The antibody covered a mixed surface on an archaeal HTH hxlR-type domain-containing protein: a helix end and the short loop after it, a pair of strands with their connecting loop, and the edge of another helix. Every structure and binding outcome described here came from computation, not measurement.

The target sequence was MKREFWRALRVAEPFTASYIYEILLEISKGPKRFVDLKEACPNEKTRSKRLKELLRKQLIKAVVLEDPFNRPRIFYVLTEKGDRVLSALRKLREVCVEKG

The starting antibody Fv was VH: EVQLVESGGGLVQPGGSLRLSCAASGFTDDDDWIHWVRQAPGKGLEWVARINLKKGNTNYADSVKGRFTISADTSKNTAYLQMNSLRAEDTAVYYCARANWGKVFYSMDYWGQGTLVTVSS VL: DIQMTQSPSSLSASVGDRVTITCRASQDIVNLLAWYQQKPGKAPKLLIYSLFQLYSGVPSRFSGSGSGTDFTLTISSLQPEDFATYYCQQLLFRTFTFGQGTKVEIK

This is the structural model for those sequences.
């Protein structure tokens, strides 16, 4: 393991913050509105903060789409970078979880 | 488990009408959509229409607007495609397929076996 | 309408080859893209949804990539069972256009 690996791990700390994995996982299933993420992150203030962090890091982007009732809503969609981060987090989670 | 079975295909003359059925099982929530997708012999896939099974919202491809009507009977978990003013170019295998907006967005994760419609004199 | 153009129309490859299939949208589809596999005489099967997500039961040799208007399906190591026609589909609200298909033949 090189010094660059350990620096990369520290750079990843914002990506390991609470609810980041759960929010990314839900958005990976398709576009999600703020309300659609309630089970992934129940506290609205925390959810808003995490979404702002994900937007700032370009792991997701916000787009206006119509909901099933033809109302314009803000949806969050996964970027290619976001998909790569989610995949890395999924692998890290698998390594850290005991075999069931 | 989600299952879809199409029926009602057959031979019909140009200008005629036919009604296809899509019997669905395992549909559990308000986000379930049924799509019709057709494939002419030796050709690619063409989206035709969709309906939200519980809410009744619909959309149609331009090629079938005014001629085809999609509907649903929620008590039977069945969608219907009423095809009027049929033309030779409507000849195809017609598939119904499920999309669940909350799970796979509008991707079609379960498909029926298809039913053949032949429009010929 | 949003048009989807696939290339190539067909290709031949050997078992173990890396195969790529491209799909181009006539306008930005905000990564709302799916990939399907269809074998002769069978209904299509979903491979990839929301551009990047491998559908349940699909082998990990399949992956999707791209952004904006240009998208790629990759098979990292082609297997004999991967002989099929592949379709992309845009999923932007109210239109669901398929690409014309790419037939993959195994040498």
């Amino acid at each position: 393991m090189k010094r660059e690996f350990w620096r990369a791990l520290r750079v990843a700390e914002p990506f390991t913050a609470s609810y980041i994995y759960e929010i990314l996982l839900e958005i990976s299933k398709g576009p999600k509105r703020f309300v659609d993420l309630k089970e992934a992150c129940p506290n609205e203030k925390t959810r808003s903060k995490r979404l702002k962090e994900l937007l700032r890091k370009q792991l997701i982007k916000a787009v206006v789409l119509e909901d099933p009732f033809n109302r314009p809503r803000i949806f969050y969609v996964l970027t290619e970078k976001g998909d790569r981060v989610l995949s890395a987090l999924r692998k890290l989670r698998e390594v850290c979880v005991e075999k069931g | 488990e989600v299952q879809l079975v199409e029926s009602g295909g057959g031979l019909v003359q140009p200008g005629g009408s036919l009604r296809l059925s899509c019997a669905a099982s395992g549909f559990t929530d308000d986000d379930d959509w049924i799509h019709w997708v057709r494939q002419a012999p030796g050709k690619g896939l063409e989206w035709v229409a969709r309906i939200n099974l519980k809410k009744g919202n619909t959309n149609y491809a331009d090629s079938v607007k005014g001629r085809f009507t999609i509907s649903a009977d929620t008590s039977k978990n069945t969608a219907y495609l009423q095809m009027n003013s049929l033309r030779a170019e409507d000849t195809a295998v017609y598939y119904c397929a499920r999309a669940n907006w909350g799970k796979v967005f509008y991707s079609m994760d379960y498909w029926g076996q298809g039913t053949l419609v032949t429009v010929s004199s | 309408d949003i048009q989807m153009t696939q290339s190539p129309s067909s290709l031949s490859a050997s078992v173990g080859d890396r195969v790529t299939i491209t799909c181009r949208a006539s306008q930005d589809i905000v990564n709302l893209l799916a990939w399907y596999q269809q074998k002769p005489g069978k209904a299509p099967k979903l491979l990839i949804y929301s551009l990047f997500q491998l559908y349940s039961g699909v082998p990990s040799r399949f992956s999707g990539s791209g952004s904006g208007t240009d998208f790629t399906l990759t098979i990292s190591s082609l297997q004999p069972e991967d002989f099929a026609t592949y379709y992309c589909q845009q999923l932007l609200f109210r239109t669901f256009t398929f690409g014309q298909g790419t037939k993959v033949e195994i040498k």

Numbering ran sequentially along each chain, with H: marking heavy-chain residues, L: light-chain residues, and no prefix the target. Each candidate was built on and compared with the template, the best design up to that point.

The first candidate, L:S50F + L:R94Y, made predicted binding far weaker. L:S50 in CDR-L2 had grazed S28, K29 and G30, while L:R94 in CDR-L3 had formed a salt bridge with E66 and a hydrogen bond to N70. No reliable pose emerged, and either crowding or the lost charge pair could have been responsible.

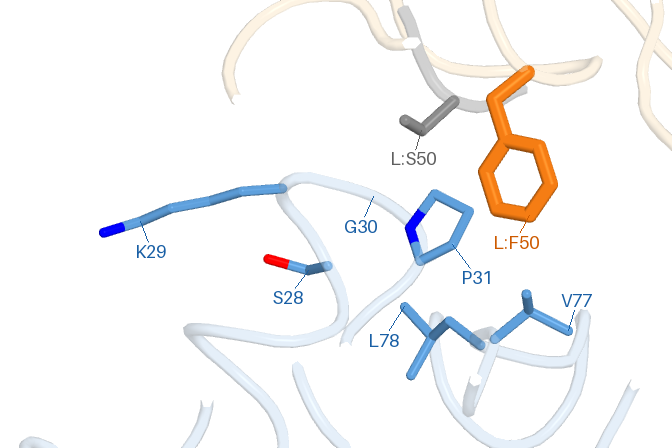
L:S50F beside S28, K29 and G30, with the old side chain gray, the new one orange and target residues blue. Only one of the repeated predictions is pictured each time, with dashes for its possible hydrogen bonds; the discussion ignores those that don't recur across predictions.

H:K103H + L:F52D was predicted to destabilize the complex severely. H:K103 in CDR-H3 had only brushed K29, but L:F52 had rested against L78, T79, E80 and D83. The candidate could not be placed with confidence; plausibly, an aspartate was repelled by those two acidic residues.

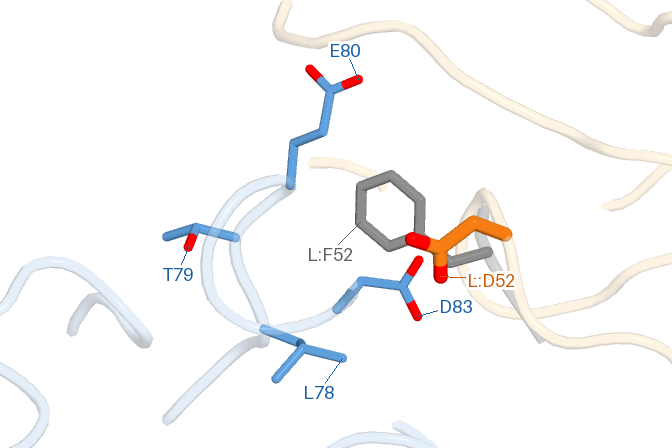
L:F52D near L78, T79, E80 and D83, with the variant laid onto the earlier pose.

L:V30Y alone left predicted binding essentially unchanged. In CDR-L1, valine had just reached V63 and L65, whereas tyrosine packed against both and K61. The hydrogen bond from L:Q53 to D83 disappeared, perhaps cancelling the gain, and the template stayed as it was.

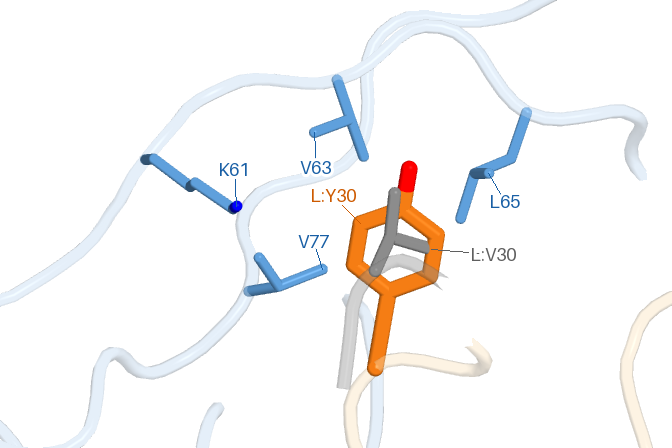
L:V30Y beside K61, V63, L65 and V77.

With H:K55Y + L:S50D, predicted binding was much weaker. H:K55 in CDR-H2 had leaned on F69, and L:S50 had lain by the helix end. Aspartate might seem a natural partner for K29, but there was no dependable pose to show such a pairing.

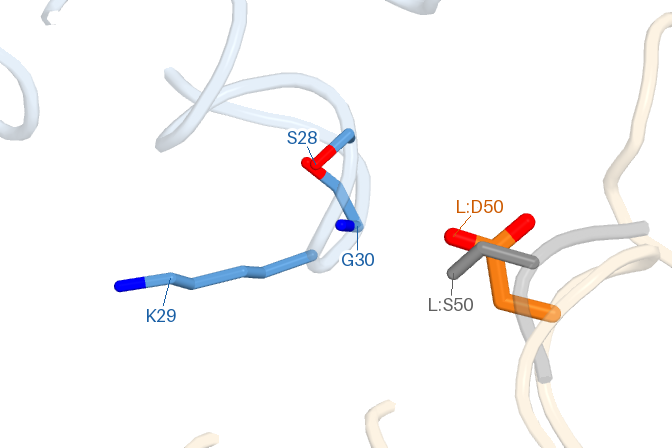
L:S50D next to S28, K29 and G30.

L:S50H + L:F52L also greatly weakened predicted binding, leaving the pose uncertain. It put a ring where serine had skimmed K29 and G30, and removed the ring lying against L78 and its neighbors. Either change could have spoiled the fit.

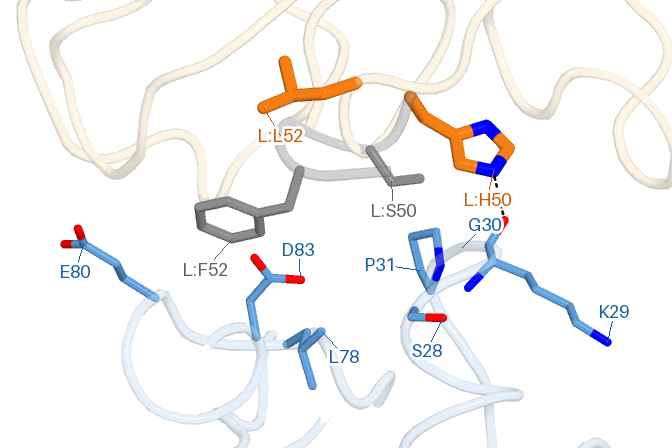
L:S50H + L:F52L amid S28, K29, G30, L78, E80 and D83.

H:N57L + H:V104Y was predicted to destabilize the complex. Leucine in CDR-H2 grazed P68, as asparagine had, and also N70, while tyrosine in CDR-H3 lost valine's faint contact with K29. The extra hydrophobic bulk found no real packing.

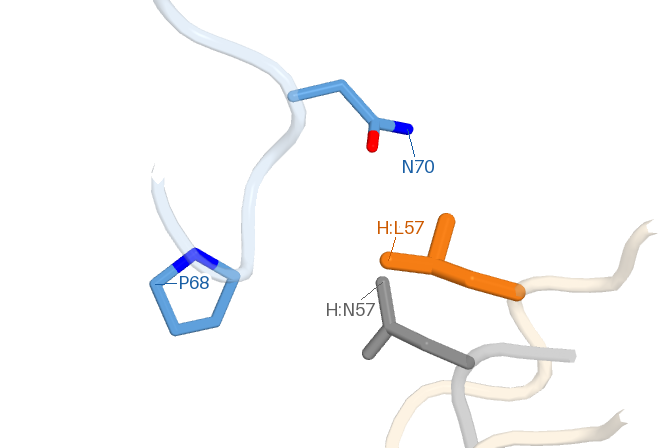
H:N57L near P68 and N70.

For H:K55S + L:N31Q, predicted binding was weaker. Serine still touched F69, and glutamine turned a glancing contact with L78 into packing and a backbone hydrogen bond. These contacts did not explain the decline.

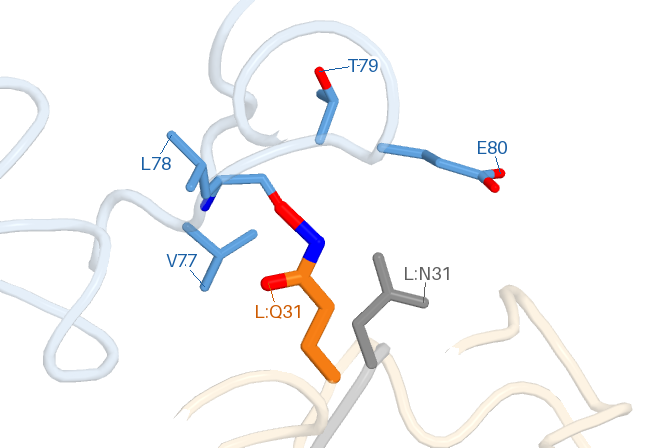
L:N31Q alongside V77, L78, T79 and E80.

H:K54Q + H:V104M made predicted binding stronger and became the template. Neither lysine nor glutamine at H:54 held a steady contact, and methionine brushed K29 much as valine had. Nearby, however, H:W101 gained packing on D36 and the H:G102 backbone hydrogen-bonded to K32. The benefit may have been indirect, through a better-seated CDR-H3, and neither substitution could be credited alone.

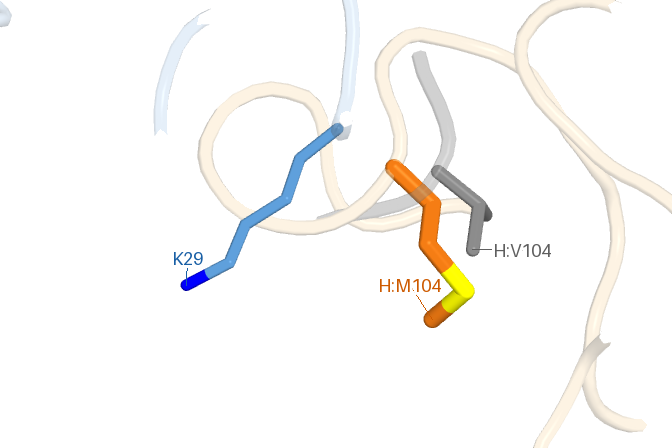
H:V104M next to K29.

H:N57V + L:F52D produced far weaker predicted binding and no trustworthy pose. In the new template, H:N57 had packed on F69, and L:F52 on T79, E80 and D83. This aspartate had now fared badly with two different partners, consistent with repulsion from the acidic patch.

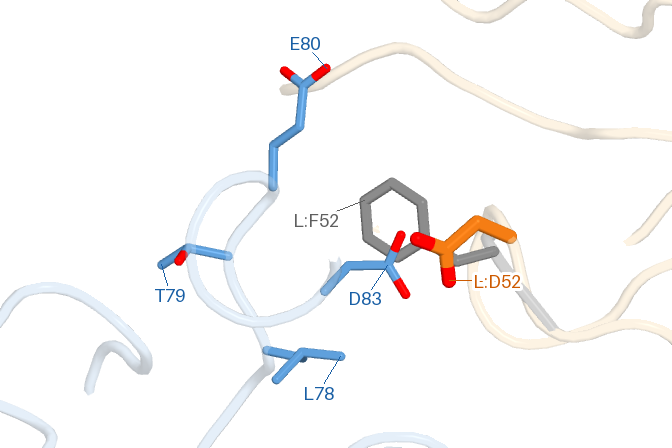
L:F52D facing L78, T79, E80 and D83, with the variant overlaid on the earlier pose.

L:Y49K + L:S50T was predicted to destabilize the complex greatly, and its placement was unresolved. The framework residue L:Y49 had packed against K29, so lysine there risked a clash of like charges. L:S50 had by now been hydrogen-bonding to the backbone of K29 and G30, where even threonine's extra methyl might have been awkward.

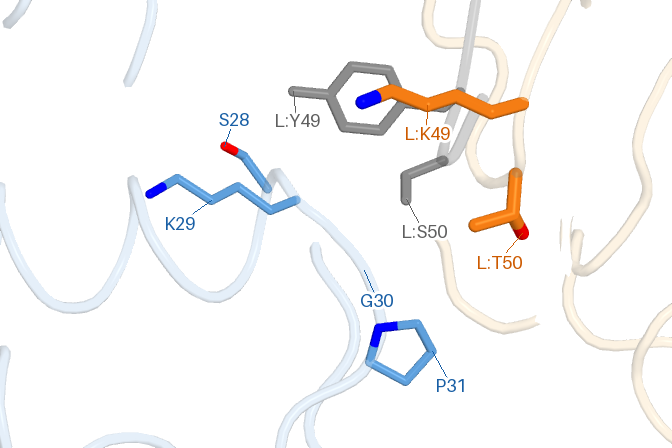
L:Y49K + L:S50T by S28, K29, G30 and P31.

Predicted binding was much weaker with L:V30W + L:F93E. Valine had lightly touched V63, L65 and V77, and L:F93 in CDR-L3 had packed on L65 and E66. No convincing pose remained. Glutamate beside E66 was a likely culprit, though tryptophan might also have been too large.

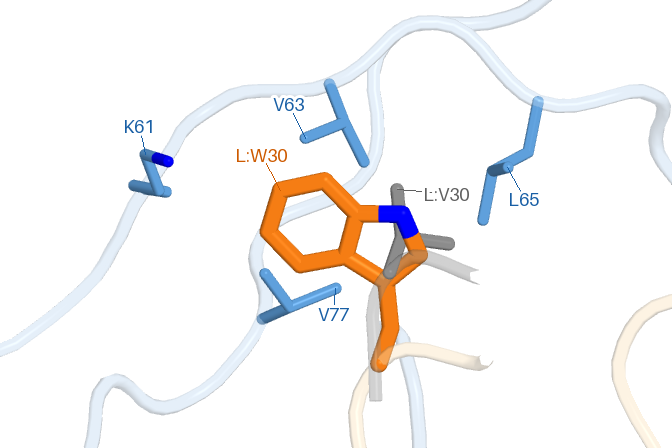
L:V30W near K61, V63, L65 and V77.

The single substitution L:L51R was predicted to stabilize the complex and was carried forward. Leucine in CDR-L2 had made no lasting contact, whereas the long, positive arginine formed a salt bridge with D83, the probable source of the gain. The pose also shifted: H:F105 gained K29 and H:W101 gained P31, while H:W101 let go of D36 and P68.

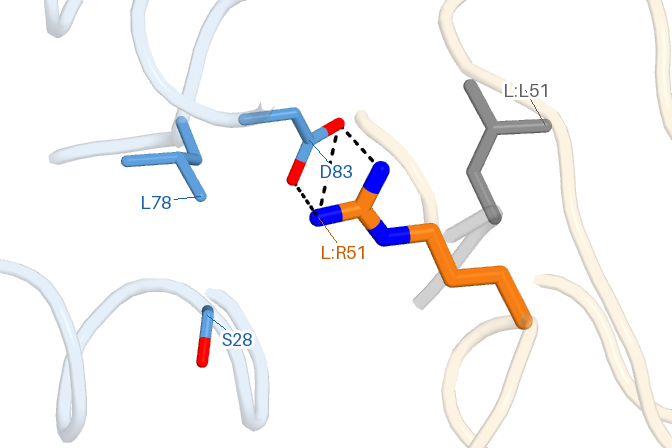
L:L51R with S28, L78 and D83.

L:V30Y + L:Q53I gave stronger predicted binding and became the next template. Valine had packed on V63, L65 and V77; tyrosine kept the latter two and reached P31, spanning strands and loop. Isoleucine lay against K29, as glutamine had. Elsewhere, H:W33 and H:N52 gained packing on F69 and H:R50 hydrogen-bonded to the P68 backbone, although H:W101 lost P31 and F75. Tyrosine had been neutral earlier, so the gain could have reflected isoleucine, the shifted pose, or their combination.

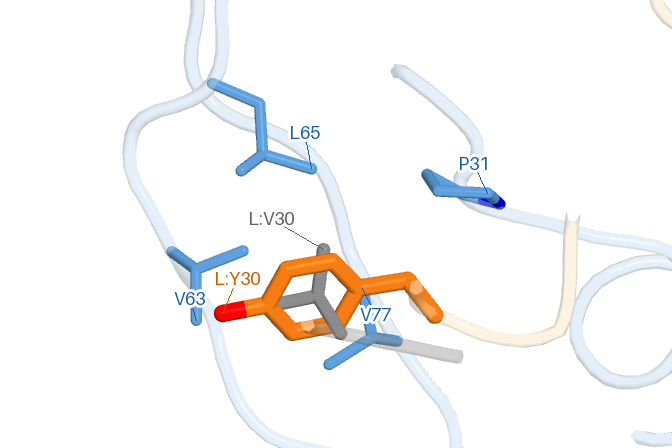
L:V30Y among P31, V63, L65 and V77.

H:N52A + L:L32V made little difference to predicted binding and was not kept. Alanine loosened the contact with F69, while valine in CDR-L1 still packed on P31. New contacts, including L:L92 on P31, may have offset H:F105 releasing K29 and K32.

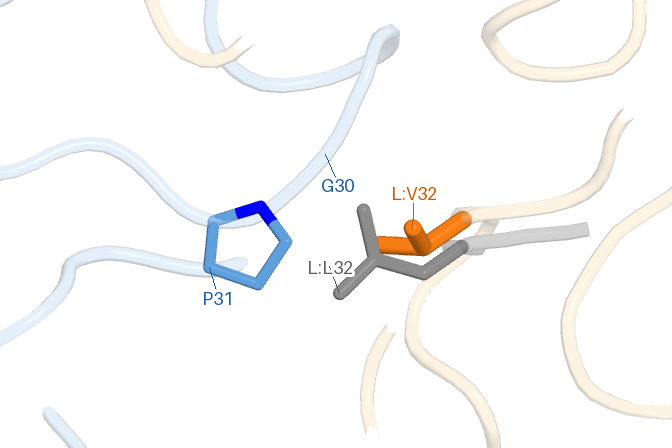
L:L32V beside G30 and P31.

H:W33L + H:W101L was predicted to destabilize the complex sharply. The CDR-H1 tryptophan had covered P68 and F69, and its replacement held neither. Leucine at H:101 kept P68 and added R33 and F75, but the pose moved, and H:N52 and H:F105 lost their earlier packing.

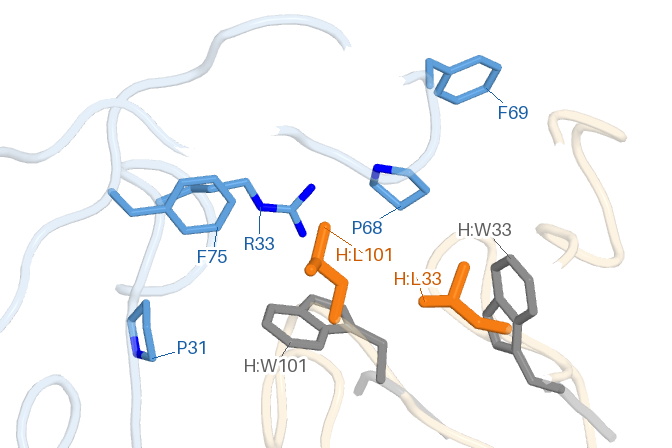
H:W33L + H:W101L around P31, R33, P68, F69 and F75.

With H:W33L alone, predicted binding was about the same, and the template was retained. Leucine again lost P68 and F69, but new hydrogen bonds from H:R50 to N70 and from H:N57 to the F69 backbone may have compensated.

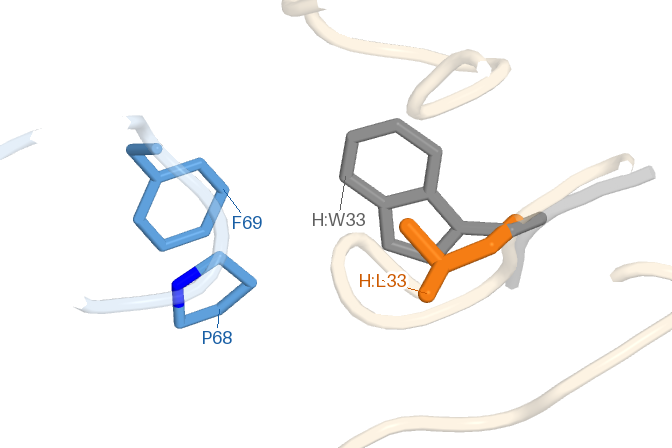
H:W33L near P68 and F69.

H:W101L alone made predicted binding weaker. Leucine still packed on P68, but H:N59 lost its hydrogen bond to N70, suggesting that the larger ring helped position the heavy chain. The double substitution had cost more than either single one, as though H:W33 became important once H:W101 was gone.

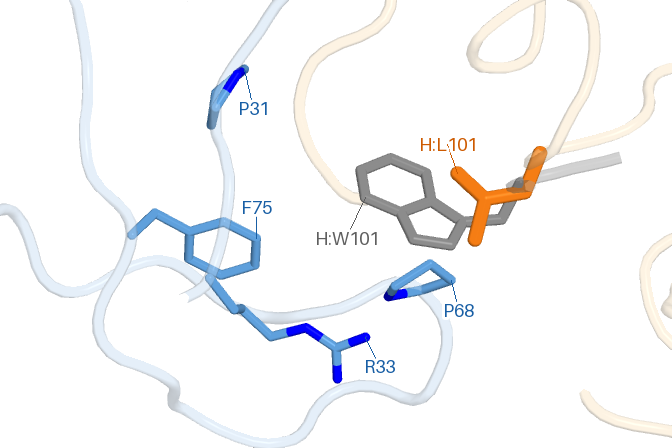
H:W101L among P31, R33, P68 and F75.

The best design overall carried H:K54Q + H:V104M + L:V30Y + L:L51R + L:Q53I. Its predicted binding was far stronger than the starting antibody's, although the modelled interface was only moderately confident.

Its sequence was VH: EVQLVESGGGLVQPGGSLRLSCAASGFTDDDDWIHWVRQAPGKGLEWVARINLQKGNTNYADSVKGRFTISADTSKNTAYLQMNSLRAEDTAVYYCARANWGKMFYSMDYWGQGTLVTVSS VL: DIQMTQSPSSLSASVGDRVTITCRASQDIYNLLAWYQQKPGKAPKLLIYSRFILYSGVPSRFSGSGSGTDFTLTISSLQPEDFATYYCQQLLFRTFTFGQGTKVEIK

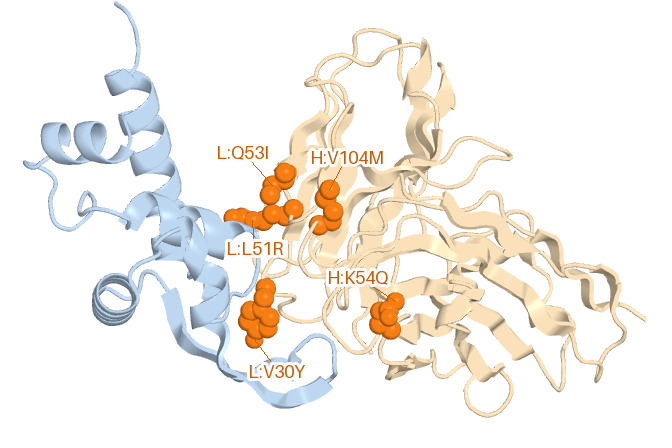
The whole final complex, with the target pale blue, the binder pale orange and side chains that differ from the start as orange spheres.

Taken together, the predictions favored positive charges facing the target's acids: arginine at L:51 for D83 and, less directly tested, at L:94 for E66. They favored aromatic cover for the P68–F69 loop, from H:W101 and L:F93, with H:W33 more replaceable and polar residues at H:50 and H:59 supplying hydrogen bonds to the P68 backbone and N70. Tyrosine at L:30 suited the hydrophobic patch of P31, L65 and V77. Around S28 and K29, the favored arrangement was a small serine at L:50 bonding to the backbone, with L:F52, L:I53 and H:F105 packing nearby.

The predictions argued against shrinking H:W101, especially together with H:W33. They also disfavored replacing L:S50, placing acids at L:52 or L:93, and placing lysine at L:49, though each of those warnings came only from paired substitutions.